Mutating a minibinder against a mycobacterial Rieske protein

Our target was a Rieske domain-containing protein from an unclassified Mycobacterium.

Target sequence: MTAADAGRWQAVLGDATALPAEGQSCVYEADGRRIAVFNVGGELHAIDDTCTHRPASLSEDGELDDGVLVCGWHGSMFELATGKNVGPPACDALRTYDLEIDDSVLAVERG

Starting binder: LNYYNMTREEFEKLVEEVKAERIMKQEPPIYKKKLSDGRTVYLKLEDDKLYAWLRDGGDYEDLTFEEMKELVLKNQ

The structures and binding effects I describe all came from computation, so please take them as predictions rather than measurements.

With Trp53→Thr and Asp62→Glu in place, the binder was predicted to fall far below the parent sequence. Trp53, on the binder's third strand, had rested against target Met77, Gly87 and Pro88 and hydrogen-bonded to the Val86 backbone, while binder Asp62 only grazed Pro88. The mutant could not be placed reliably. I suspected the lost indole, since threonine is too small to cover that surface.

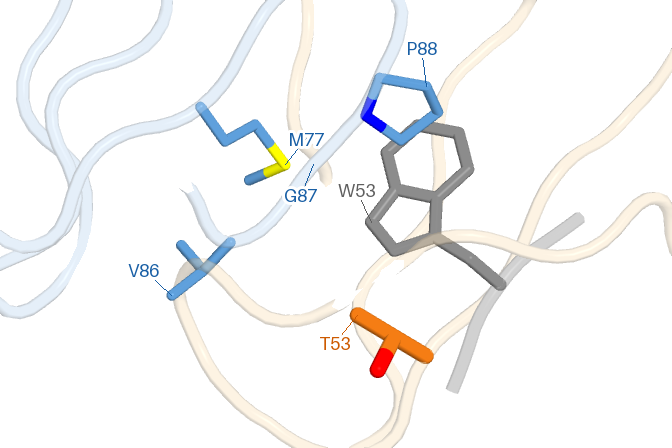
Trp53→Thr overlaid on the parent pose near target Met77, Val86, Gly87 and Pro88, with the old side chain gray, the new one orange and target residues blue. Only one of the repeated predictions is pictured each time, with dashes for its possible hydrogen bonds; the text follows the consensus of the predictions, so the two can differ.

If Trp53→Lys and Asp62→Tyr were made, binding would probably be severely compromised. Again no dependable pose emerged. Lysine has length, but it puts a flexible, charged chain where a flat ring met a largely nonpolar patch. Both designs pointed toward tryptophan, although both also changed binder position 62.

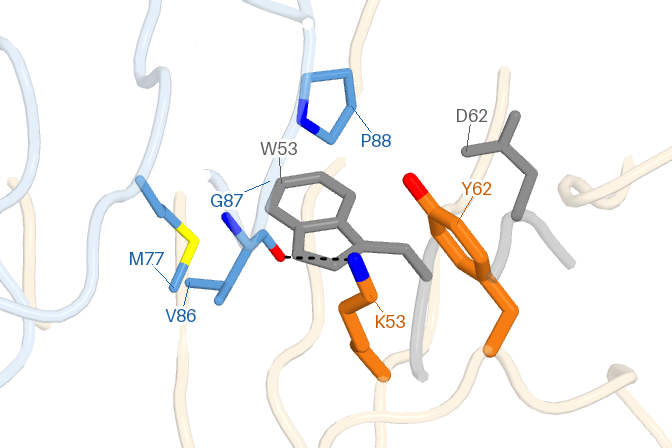
Trp53→Lys and Asp62→Tyr, with target Met77, Val86, Gly87 and Pro88.

If I had to sum up the prediction for Leu1→Tyr and Lys25→Gln in a word, it'd be neutral. At the binder's N-terminus, tyrosine kept leucine's contact with target Pro88 and added packing and a hydrogen bond at Pro89, to no net benefit. Binder Gln25 met target Glu63 as lysine had, hydrogen-bonding through its own backbone, so the positive charge looked dispensable. The parent sequence stayed.

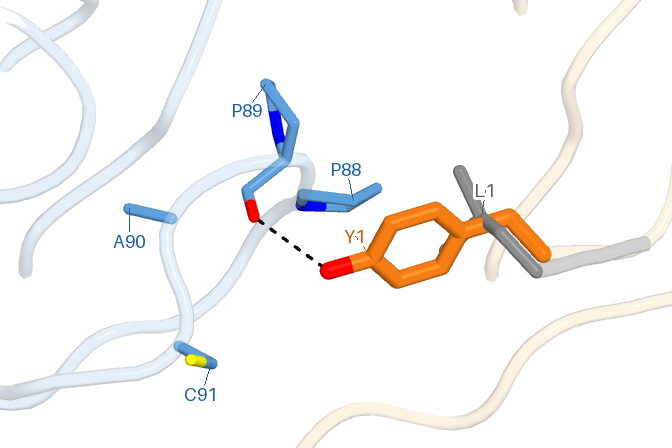
Leu1→Tyr beside target Pro88, Pro89 and Ala90.

With Pro28→Phe and Lys32→Met, the binder underperformed the parent sequence by a wide predicted margin. The binder's loop proline had leaned on target His74, whereas phenylalanine lay against Trp73. On the first strand, Lys32 had formed a salt bridge with target Asp65, and uncharged methionine found no lasting partner. Either change could have been costly.

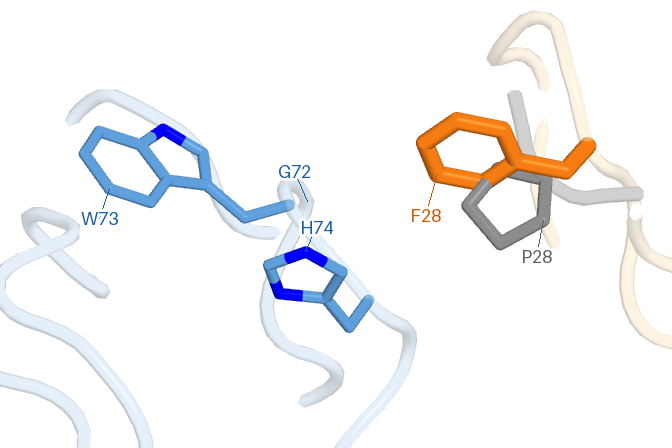
Pro28→Phe near target Gly72, Trp73 and His74.

Making Ile23→Asn and Met24→Phe would probably weaken binding greatly. In this binder loop, Ile23 had touched target Asp65, and Met24 had lain across Glu63 and Val70. The mutant had no trustworthy placement, so I could only guess that a polar amide replaced isoleucine poorly, or that a rigid ring fitted less easily than methionine.

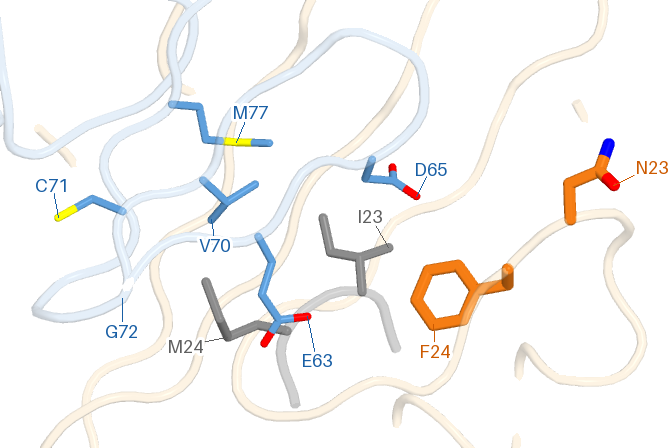
Met24→Phe and Ile23→Asn overlaid on the parent pose near target Glu63, Asp65 and Val70.

My verdict on Leu1→Phe and Glu46→Pro, going by the prediction, was much worse. Binder Leu1 had touched target Pro88 and Glu46 had brushed His74, but the mutant's position was unresolved. Since tyrosine had been tolerated at position 1, proline was the likelier culprit. It lacks a backbone amide hydrogen and could have disrupted the binder's second strand.

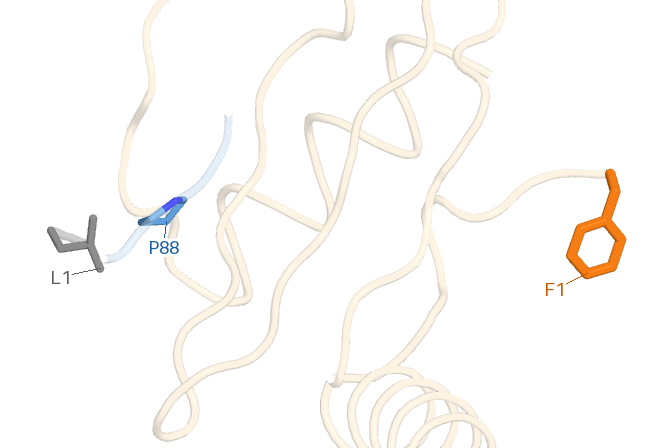
Leu1→Phe overlaid on the parent pose beside target Pro88.

Carrying Arg55→Asn and Tyr60→Arg, the binder was expected to trail far behind the parent sequence. Binder Arg55 had paired with target Glu79 and rested on Val86, while Tyr60, on the fourth strand, covered the target loop from Asn85 to Pro88. No convincing pose remained. Removing both a salt bridge and a broad aromatic contact plausibly left this side poorly anchored.

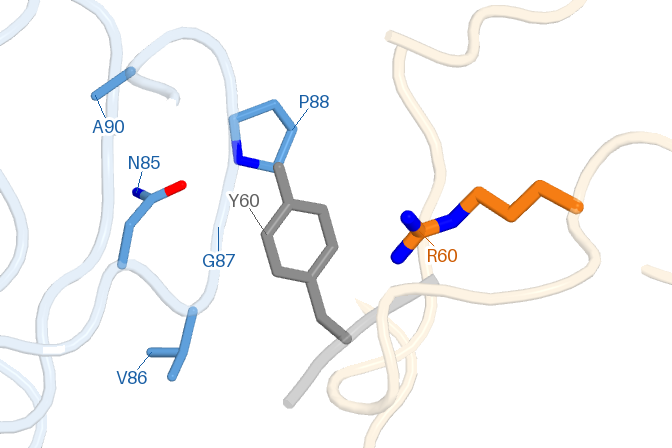
Tyr60→Arg overlaid on the parent pose along target Asn85, Val86, Gly87 and Pro88.

If Lys25→Thr and Gly58→Pro were made, binding would probably improve. Binder Thr25 kept the backbone hydrogen bond to target Glu63 and added another through its hydroxyl. Gly58 had only skimmed target Glu79, Lys84 and Val86, but proline settled against Lys84. Nearby, binder Asp59 gained a salt bridge with Lys84, and Tyr60 a hydrogen bond to target Asn85. Proline may have stiffened its loop helpfully, though I couldn't divide the credit. Both mutations entered the parent sequence.

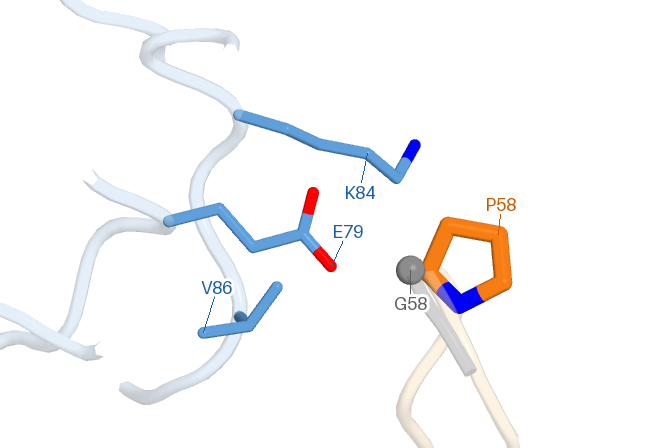
Gly58→Pro near target Glu79, Lys84 and Val86.

In a word, Gln26→Lys with Glu27→Arg was predicted to be neutral. Binder Gln26 had hydrogen-bonded to target Glu63 and the Asp61 backbone, and lysine retained only the bond from its own backbone to Glu63. Position 27 remained at the fringe, near target Gly72. Extra positive charge beside this acidic stretch yielded no salt bridge here, and neither mutation was kept.

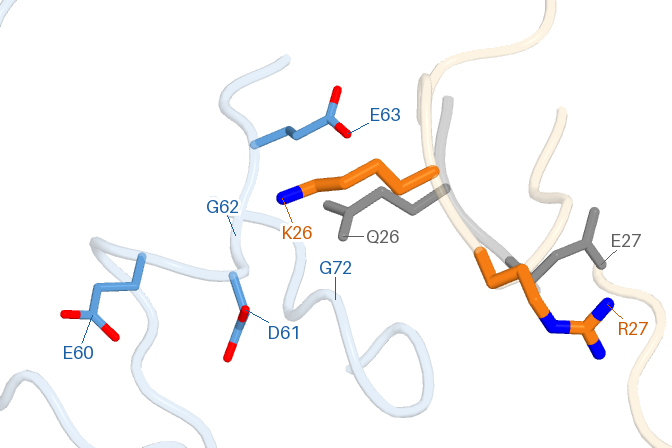
Gln26→Lys and Glu27→Arg near target Asp61, Glu63 and Gly72.

With Ile23→Met and Gln26→Asn, the modelled binder did far worse than the parent sequence. It could not be positioned with confidence. Asparagine may have been too short to make glutamine's bonds to target Asp61 and Glu63, and methionine lacks the branched shape of the isoleucine that met Asp65.

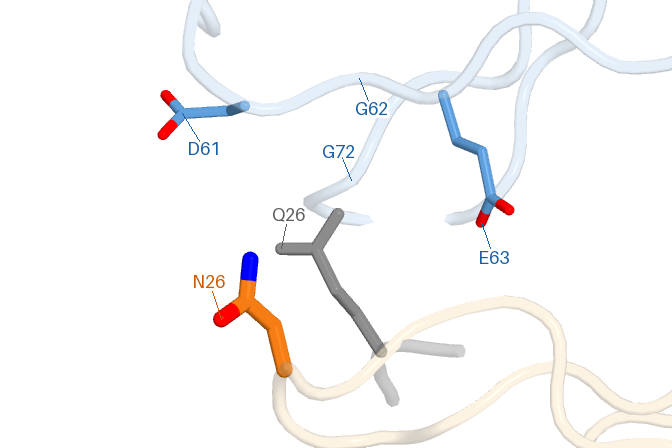
Gln26→Asn near target Asp61, Gly62 and Glu63.

Introducing Met24→Asn and Gln26→Lys would likely strengthen binding. Binder Met24 had contacted target Glu63, Val70 and Gly72, while asparagine merely brushed Glu63. This time Lys26 formed a salt bridge with target Asp61, keeping the hydrogen bond to that residue's backbone and its own backbone bond to Glu63. The same lysine had brought no gain alongside Arg27, so its value apparently depended on its neighbors. This design became the parent sequence.

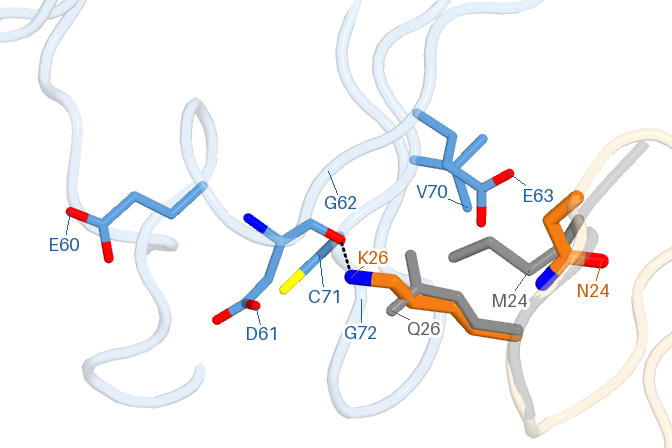
Gln26→Lys and Met24→Asn near target Asp61, Glu63 and Val70.

If I had to sum up Lys26→Tyr and Tyr60→Phe, the predicted answer would be worse. Binder Tyr26 lay against target Glu63 but gave up the salt bridge and hydrogen bonds. Phe60, lacking a hydroxyl, lost the bond to target Asn85 and sat against Glu79 and Val86. The interface rearranged: binder Pro28 and Ile30 gained contacts, but Lys44 lost its bond to the target His74 backbone, and Trp53 lost its Met77 contact and Val86 bond. The polar groups may have helped hold the binder in register.

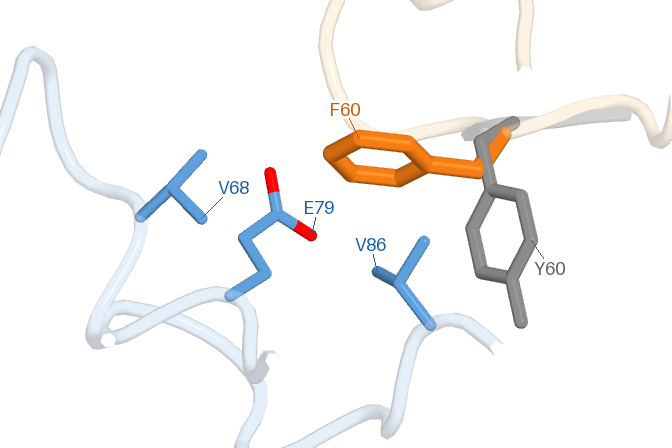
Tyr60→Phe near target Val68, Glu79 and Val86, with the old binder overlaid on the new pose.

With Leu1→Ser and Glu46→Arg in place, the binder was predicted to outperform the parent sequence. Serine gave up leucine's contacts with target Pro88 and Pro89, while binder Arg46 lay against target His74, which glutamate had scarcely reached. Arginine's long chain and flat guanidinium suit a histidine ring, and shedding a negative charge may help against an acidic target, but neither mutation was tested alone. Both were carried forward.

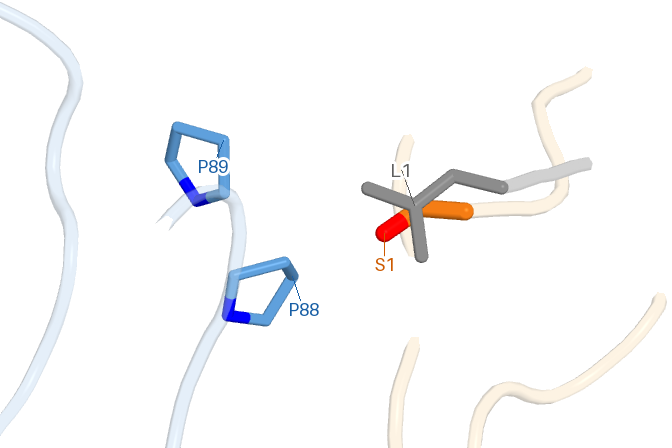
Leu1→Ser beside target Pro88 and Pro89.

If Ile23→Ala and Arg46→Gln were made, binding would probably suffer badly. These shorter side chains replaced the binder's contacts with target Asp65 and His74, and no reliable pose was found. Every replacement of Ile23 had now fared badly, always with a second mutation. Its modest contact did not explain that, so perhaps it also supported the binder's loop.

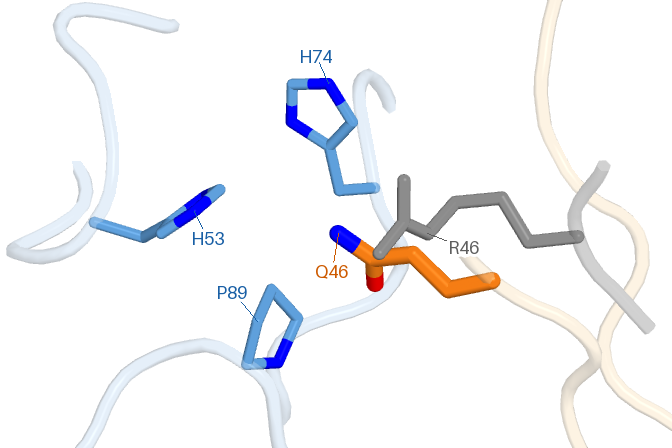
Arg46→Gln near target His53, His74 and Pro89.

Summed up briefly, Glu27→Ser with Lys32→Phe came out much worse in the prediction. The mutant's placement was uncertain. Binder Glu27 had only grazed target Gly72 and Trp73 and had tolerated arginine, so I suspected position 32. Like methionine earlier, phenylalanine could not supply a salt bridge to target Asp65.

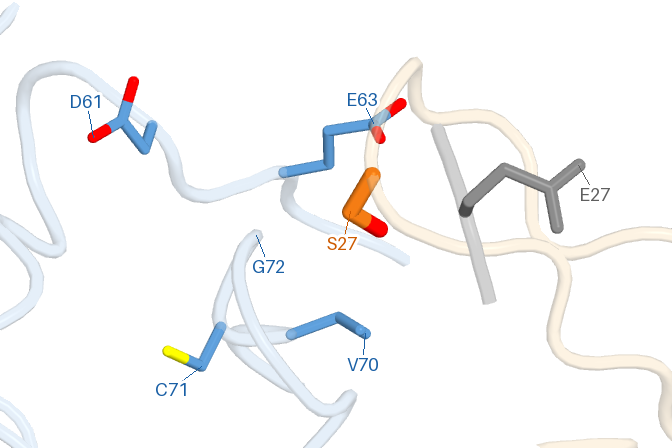
Glu27→Ser overlaid on the parent pose near target Asp61, Glu63 and Gly72.

With Arg46→Val and Arg55→Lys, the binder was expected to fall well short of the parent sequence. Binder Val46 still touched target His74 and Lys55 still touched Val86, but the Glu79 salt bridge vanished. Charge alone seemed insufficient, perhaps because lysine lacks arginine's reach and forked tip. Elsewhere, binder Ser1 and Thr25 picked up contacts, but Ile23 left target Asp65 and Thr25 lost its backbone bond to Glu63.

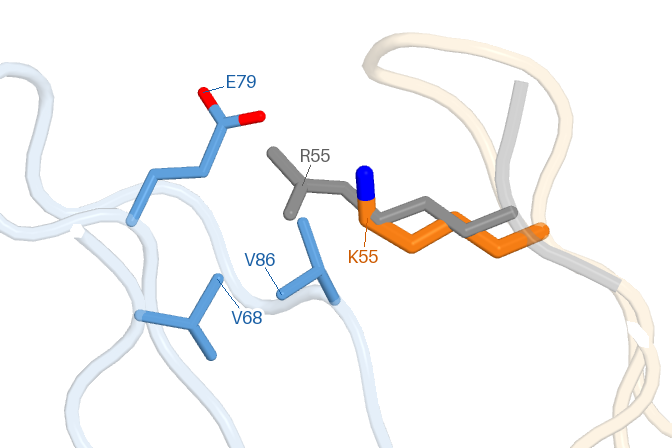
Arg55→Lys near target Val68, Glu79 and Val86.

Making Tyr60→Lys and Asp62→Asn would probably impair binding severely. Binder Lys60 touched only target Asn85, losing the hydrogen bond there and the coverage of Val86 through Pro88, and Asn62 had no stable partner. Binder Pro58 left target Lys84, while binder Asp56 paired with that lysine but came near the like-charged target Glu79. A flexible chain seemed a poor substitute for tyrosine's ring.

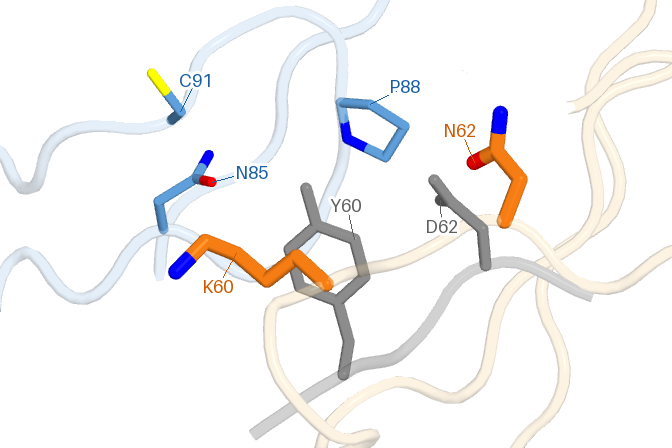
Tyr60→Lys and Asp62→Asn near target Asn85, Pro88 and Cys91, with the old binder overlaid on the new pose.

The best design overall carried Leu1→Ser, Met24→Asn, Lys25→Thr, Gln26→Lys, Glu46→Arg and Gly58→Pro. It was predicted to bind far better than the starting binder, with a confidently modelled interface.

Final binder: SNYYNMTREEFEKLVEEVKAERINTKEPPIYKKKLSDGRTVYLKLRDDKLYAWLRDGPDYEDLTFEEMKELVLKNQ

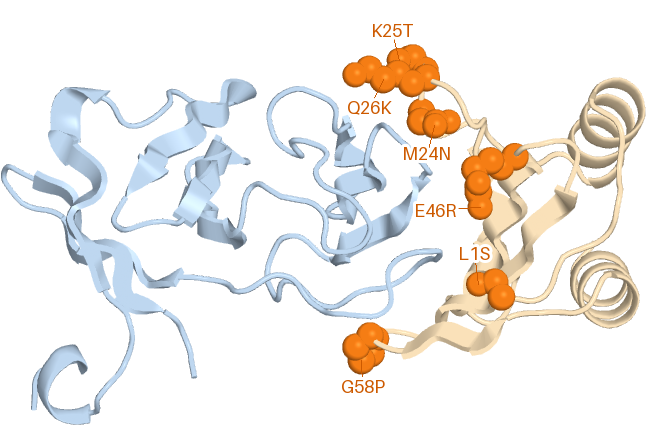
The final complex, with the target pale blue, the binder pale orange and the side chains that differ from the start as orange spheres.

So what did this target want? With the caution that mutations always came in pairs, the predictions favored aromatic coverage of its Asn85 to Pro88 loop, from tryptophan at binder position 53 and tyrosine, hydroxyl included, at 60. They favored well-placed positive charges opposite its acids: binder Lys26 for Asp61, Lys32 for Asp65, and Arg55 for Glu79. Binder Thr25 supplied hydrogen bonds to target Glu63, Pro58 and Asp59 engaged target Lys84, and Pro28 and Arg46 lay against target His74. Binder Ile30, Tyr42 and Lys44, never mutated, met target Gly75, Met77 and the His74 backbone, respectively.

The predictions argued against small or charged replacements for the two aromatics, nonpolar residues at binder position 32, even lysine in place of Arg55, proline in the strand at 46, and replacing Ile23. Large hydrophobic side chains at binder positions 1 and 24 appeared dispensable.